# Mutating a nanobody against a DUF3617 protein

The target is a DUF3617 domain-containing protein from Erythrobacteraceae.

Target sequence: MRLAQFSPLVIAIALSACGGSAEEEATEGDGSVSVEQAQAAASGAIKPTPGQYQTNLELLEFDSAGLPENMKKVARDAVESGFAQGNSFCLTPEEAENGPEQMVKNLAENDCTIRKFDVAGGTVDTDMSCTAPDGSKGDVKMAGTMTATTSEMIMDMDQAVPRLGSVHMKVKVNSRRVGECT

Starting nanobody, numbered sequentially along the chain: QVQLVESGGGLVQAGGSLRLSCAVSGRTFIIFTMGWFRQAPGKEREFVATISVIIDVPLYADSVKGRFTISRDTAKNMVFLQMNSLKIEDTALYYCAVQLLAPYPPGDPGAFAWYWGQGTQVTVSS

A model of the two together, with the target as the first chain:
Amino acid sequence: MRLAQFSPLVIAIALSACGGSAEEEATEGDGSVSVEQAQAAASGAIKPTPGQYQTNLELLEFDSAGLPENMKKVARDAVESGFAQGNSFCLTPEEAENGPEQMVKNLAENDCTIRKFDVAGGTVDTDMSCTAPDGSKGDVKMAGTMTATTSEMIMDMDQAVPRLGSVHMKVKVNSRRVGECT
Amino acid sequence: QVQLVESGGGLVQAGGSLRLSCAVSGRTFIIFTMGWFRQAPGKEREFVATISVIIDVPLYADSVKGRFTISRDTAKNMVFLQMNSLKIEDTALYYCAVQLLAPYPPGDPGAFAWYWGQGTQVTVSS
Repeated sequence: MRLAQFSPLVIAIALSACGGSAEEEATEGDGSVSVEQAQAAASGAIKPTPGQYQTNLELLEFDSAGLPENMKKVARDAVESGFAQGNSFCLTPEEAENGPEQMVKNLAENDCTIRKFDVAGGTVDTDMSCTAPDGSKGDVKMAGTMTATTSEMIMDMDQAVPRLGSVHMKVKVNSRRVGECT
Repeated sequence: QVQLVESGGGLVQAGGSLRLSCAVSGRTFIIFTMGWFRQAPGKEREFVATISVIIDVPLYADSVKGRFTISRDTAKNMVFLQMNSLKIEDTALYYCAVQLLAPYPPGDPGAFAWYWGQGTQVTVSS
């Protein structure tokens, strides 16, 4: 009765302020996932078992259209050398528990549009575009599987570098728990 | 955990020079980009200089081109900012930052994860 007389269009705008938090509604318009939806999805991710981990990386694709020809091999060799070193680290109980929180912090600092963020259970399938703090823009797709002690991922990354063009990388990432931390 | 330790800030007269250093340690696998950002009182954090570690290409904010030089020591995971011809408007808290190729294990999928130092103060006086 009286409510119907409150300038429905203006109240619809004000109700948009009330329901403007329907940005939980990440799928409206552009099909993106909201940060709140990503936070919820992150809480469903598998928590890894604390311990000593070993990670291996393999460069599957590397392309930089903007690099001089004489630098393309040097850049690829540098990336492959870094990947070949492997990586061993201790995952503490605190780090294992706080993984979802760290993921949210990373998203908040990178001004990202999230198109897909499926991380529940043993499946990872994410797709996002981010503007880095230096103004460069990147696309990252990640797909793979994980358990509490292993993961196998393919990361597909494109980055637009001002004045240079796009750099493309595809990386296979495998991690496994190898024991207690030393 | 990634740790960034900045040094080299201080008080300097206009026209002077300072050299900032940042050491990156902890569990880092591939550093993709290293750089410097600054925040003056009452302003938002702004880009100063970055360098792509993979392709060794520096980028500079227009306000510092020709006066500041970014460089790195890949073997030591260090980045430097040589600041010359300092101006009063260069006064700010200077942050070291790095972008890592995503670290694993599961629970940290951030491929563009930036890690930040606590900052080192640069104050330029007249």

All structures and binding effects here come from calculation rather than experiment.

## Step 1: Q99N and W114V

Q: In the binder's CDR3, Q99 grazes target Q159 and W114 rests on target A132 and P133. What do Q99N and W114V do?

A: Computed binding goes down, and the starting design remains the parent. No reliable pose emerges, so any loss of tryptophan packing is conjecture.

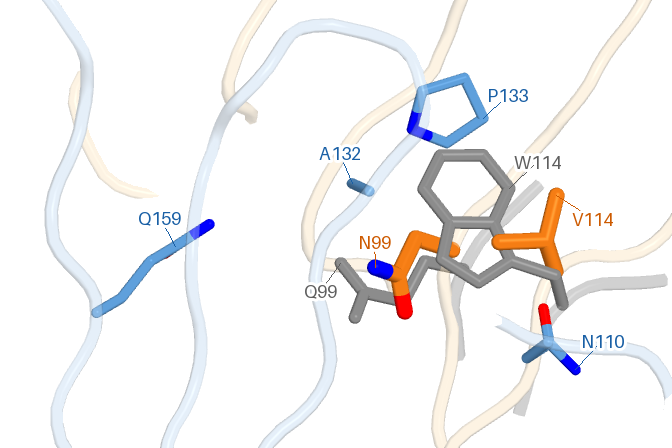
W114V and Q99N near target N110, A132, P133 and Q159, with old side chains gray, new ones orange and target residues blue. Dashes in these pictures mark polar contacts in a single prediction; only those that persist from model to model count as bonds in the text.

## Step 2: S52Y and G110S

Q: Neither S52 in CDR2 nor G110 in CDR3 steadily contacts the target. How do S52Y and G110S fare?

A: The pair outperforms in silico and becomes the parent. Y52 hydrogen-bonds to target D134 and packs against V161, while S110 hydrogen-bonds to target N106. Tyrosine's reach and serine's hydroxyl may both contribute.

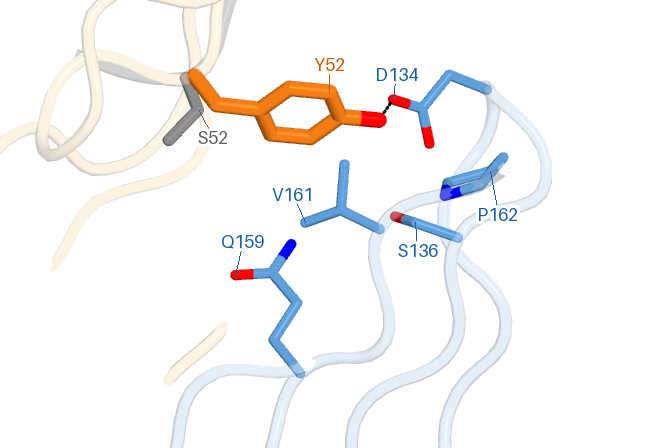
S52Y beside target D134, S136, V161 and P162.

## Step 3: I55G and P106G

Q: I55 in CDR2 touches target L67, and P106 in CDR3 skims target P48, M146 and S151. What follows from I55G and P106G?

A: Computed binding rises sharply, and both are kept. The glycines make almost no contact, but binder Y52 gains a hydrogen bond to target S136 and packing against P162, and binder I54 reaches target F62. Added flexibility in either loop may let other residues settle better.

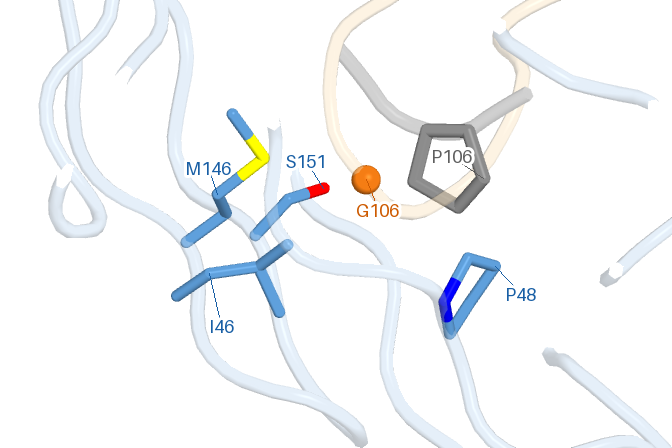
P106G beside target I46, P48, M146 and S151.

## Step 4: A102S and W114I

Q: In CDR3, A102 has no steady partner, while W114 lies against target A132 and P133. What about A102S and W114I?

A: The calculation disfavors them, so the parent stays. S102 finds no partner, I114 touches target E109 and P133, and binder Y52 loses both hydrogen bonds. The broad tryptophan ring may help position the binder.

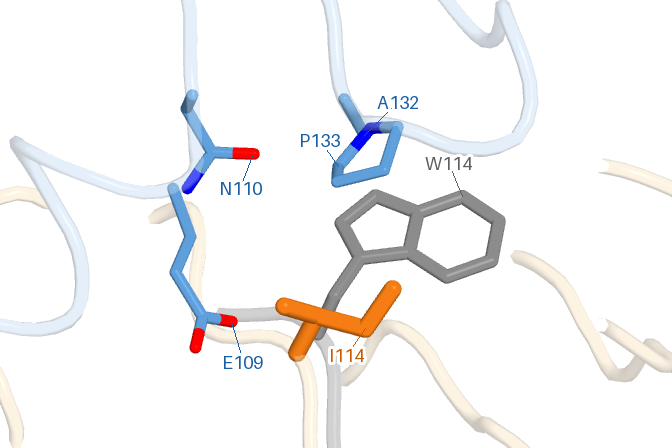
W114I near target E109, N110, A132 and P133.

## Step 5: L59I and G106S

Q: L59 in CDR2 meets target P162, and G106 in CDR3 brushes target S151. How do L59I and G106S compare?

A: They underperform in silico and are dropped. I59 still meets P162, S106 has no lasting contact, and binder A113 leaves target N106. Serine may restrict the loop without offering anything in return.

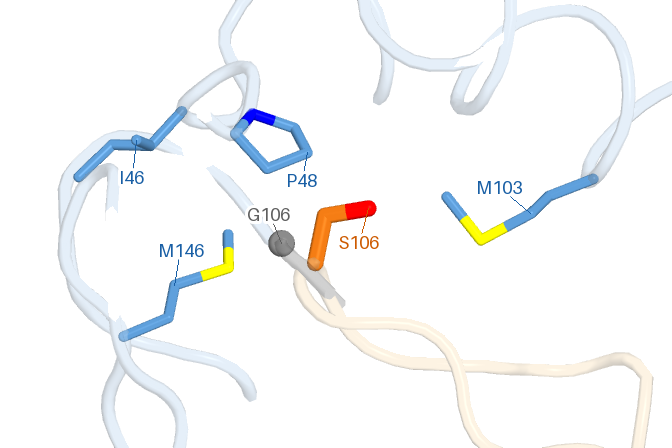
G106S near target I46, P48, M103 and M146.

## Step 6: I54M and V57P

Q: In CDR2, I54 nestles against target F62, V79 and V167, and V57 against target V161, P162 and L164. What happens with I54M and V57P?

A: Computed binding falls steeply, and neither is kept. M54 touches target A75 and V167, and P57 target M71 and L164. Binder T50 and Y52 lose their hydrogen bonds to target D134 and S136, respectively, suggesting that the loop shifts on this hydrophobic patch.

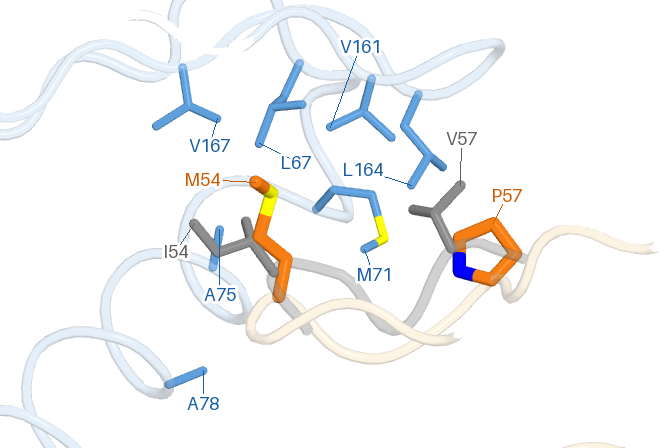
I54M and V57P among target M71, A75, V161, L164 and V167.

## Step 7: T33S and G106A

Q: T33 in CDR1 grazes target Q159, as binder G106 does target S151. What is the effect of T33S and G106A?

A: The calculation favors the parent. S33 has no steady partner, and A106 meets target F89 while binder P105 loses it. Even a methyl group may rearrange this turn, although T33S could also be responsible.

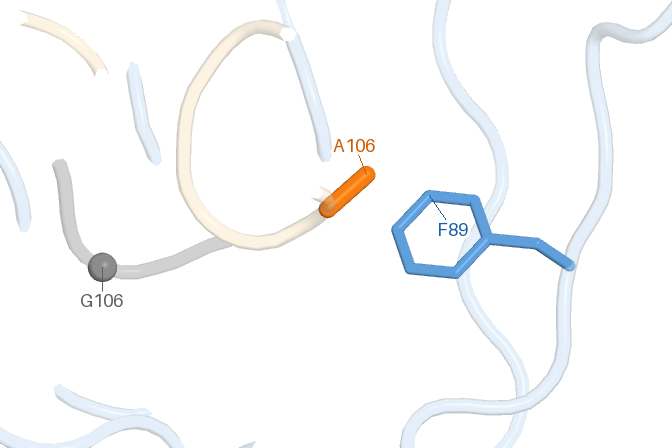
G106A near target F89, with the old binder overlaid on the new pose.

## Step 8: V57W and P105M

Q: Binder V57 contacts target V161, P162 and L164, and P105 in CDR3 sits against target P48, Y53 and F89. What do V57W and P105M bring?

A: The pair underperforms in silico and is set aside. W57 hydrogen-bonds to the backbone of target P162, and the M105 backbone to target S151 and S175. Packing on target F62 and N106 diminishes, but the contacts do not clearly explain the result.

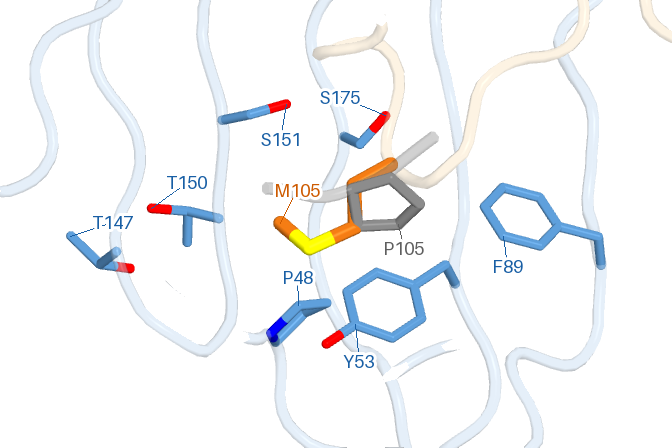
P105M among target P48, Y53, F89, S151 and S175.

## Step 9: F32S and L59V

Q: F32 in CDR1 covers target M155, M157 and M169, and binder L59 touches target P162. How do F32S and L59V perform?

A: Computed binding drops, leaving the parent in place. V59 retains P162, but S32 only skims target Q159. A small polar group probably cannot replace an aromatic ring among methionines.

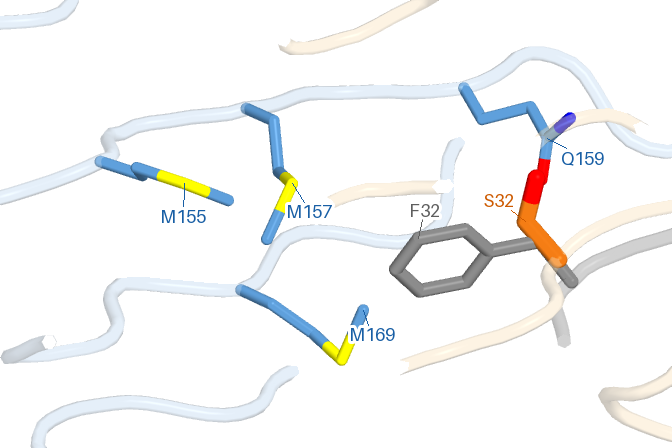
F32S beside target M155, M157, Q159 and M169.

## Step 10: Q99G and S110Q

Q: In CDR3, Q99 now hydrogen-bonds to target Q159, and S110 lightly touches target N106. Where do Q99G and S110Q lead?

A: They are strongly disfavored by the calculation and discarded. Neither new residue holds a target contact. Glycine cannot supply the side-chain hydrogen bond, and glutamine may be too long for position 110.

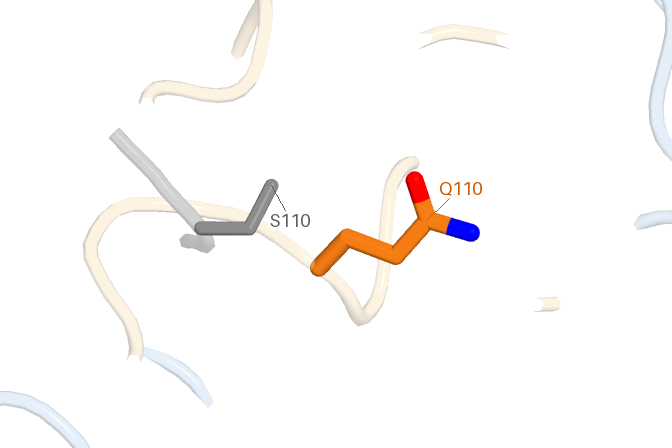
S110Q, with the old binder overlaid on the new pose and no target residue near enough to draw.

## Step 11: T33Q and A111F

Q: Binder T33 brushes target Q159, and A111 in CDR3 brushes target V140 and M155. What comes of T33Q and A111F?

A: This variant falls far behind the parent in silico. F111 packs against target M103, N106 and L107, Q33 makes only glancing contacts, and binder T50 loses its hold on target D134. Either larger side chain may push its neighbors out of place.

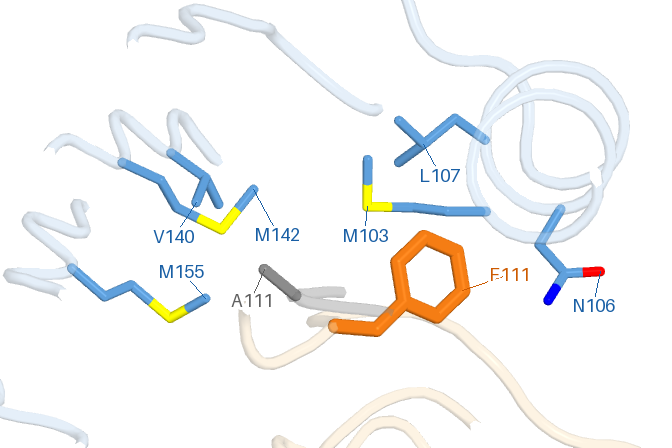
A111F among target M103, N106, L107, V140 and M155.

## Step 12: A111G and A113P

Q: In CDR3, A111 skims target V140 and M155, while A113 leans on target N106. What do A111G and A113P change?

A: Computed binding declines, so the parent stands. G111 keeps the same faint contacts, while P113 gives up target N106 and merely grazes N110. Proline's rigid backbone may fit poorly here.

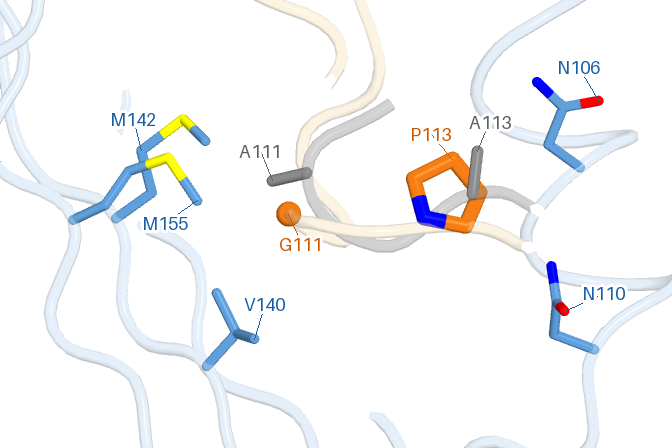
A111G and A113P near target N106, N110, V140 and M155.

## Step 13: G107L

Q: G107 in CDR3 just reaches target M103. How does G107L fare?

A: It underperforms in silico and is not retained. L107 packs against target P48, but binder Q99 loses its hydrogen bond to target Q159. Making room for leucine may distort the loop.

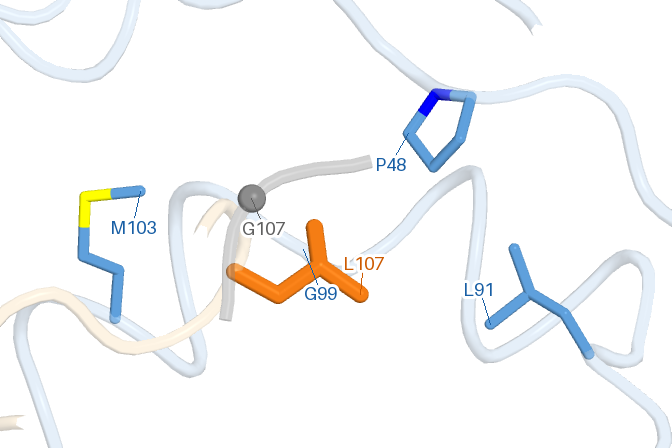
G107L near target P48, L91 and M103, with the old binder overlaid on the new pose.

## Step 14: A111G

Q: Binder A111 makes faint contact with target V140 and M155. What does A111G do alone?

A: The calculation favors it, making this the parent. G111 has no steady contact, but binder L101, Y104 and P109 gain packing on target V173, M146 and M142, respectively. Glycine seems to let CDR3 seat better, which points to A113P as the liability in step 12.

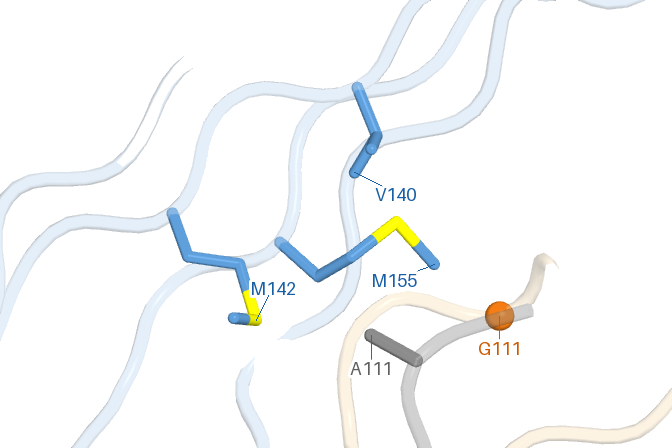
A111G beside target V140, M142 and M155.

## Step 15: R27N and F32Q

Q: In CDR1, R27 lies on target F89, and F32 on target M157 and M169. What happens with R27N and F32Q?

A: Computed binding goes down, and both are dropped. N27 keeps F89 and hydrogen-bonds to target N87, but Q32 scarcely reaches M169, and binder Y52 loses its hydrogen bonds. As with serine, a polar residue at 32 appears ill-suited to the methionines.

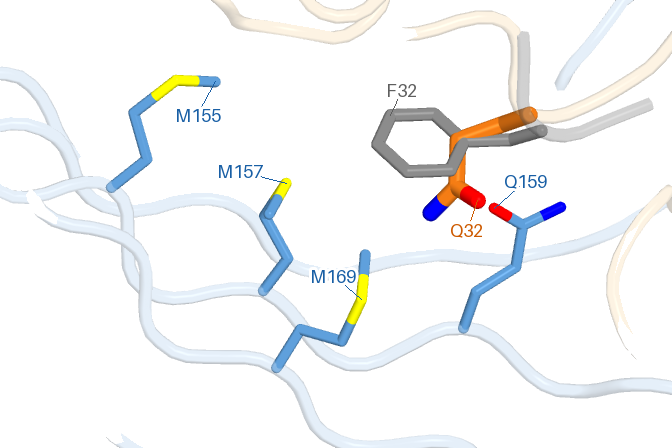
F32Q near target M155, M157, Q159 and M169.

## Step 16: S110G

Q: S110 in CDR3 now packs against target V140 and M142. What does the reversion S110G do?

A: It is disfavored by the calculation, so serine stays. G110 only brushes target M128 and V140, and binder L101, Y104 and P109 each lose a contact. Serine probably fills a small space and supports the loop.

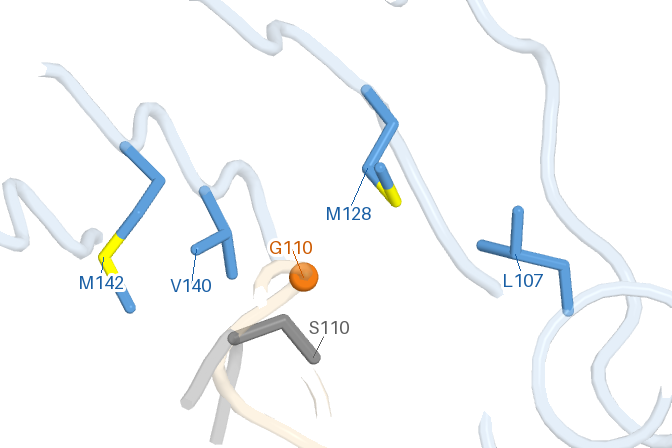
S110G beside target L107, M128, V140 and M142.

## What this target wants from a binder

The best design carries S52Y, I55G, P106G, G110S and A111G. It far outperforms the start in silico, with a confidently predicted interface.

Final sequence: QVQLVESGGGLVQAGGSLRLSCAVSGRTFIIFTMGWFRQAPGKEREFVATIYVIGDVPLYADSVKGRFTISRDTAKNMVFLQMNSLKIEDTALYYCAVQLLAPYPGGDPSGFAWYWGQGTQVTVSS

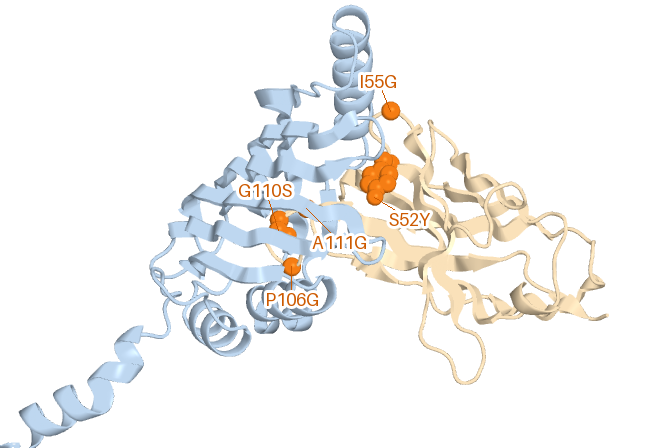
The final complex, with the target pale blue, the binder pale orange and side chains that differ from the start as orange spheres.

The predictions favor broad hydrophobic contact. On the binder, that means aromatic F32 against target M157 and M169, branched I54 and V57 against the target surface around F62, V161 and V167, and W114 over target P133. Binder Y104, P105 and F112 extend the packing. Polar anchors complete it: binder T50 and Y52 hydrogen-bond to target D134, Y52 also to target S136, and binder Q99 to target Q159.

In the loops, the predictions favor small binder residues: glycine at 55, 106, 107 and 111, and serine at 110. Only the last three positions are tested singly, so the other preferences are less certain.

The calculations argue against polar replacements at binder position 32, smaller side chains at 99 and 114, proline at 57 or 113, and bulk at 107, 110 or 111. New contacts at a mutated site are a poor guide on their own, because they can come at the expense of contacts elsewhere.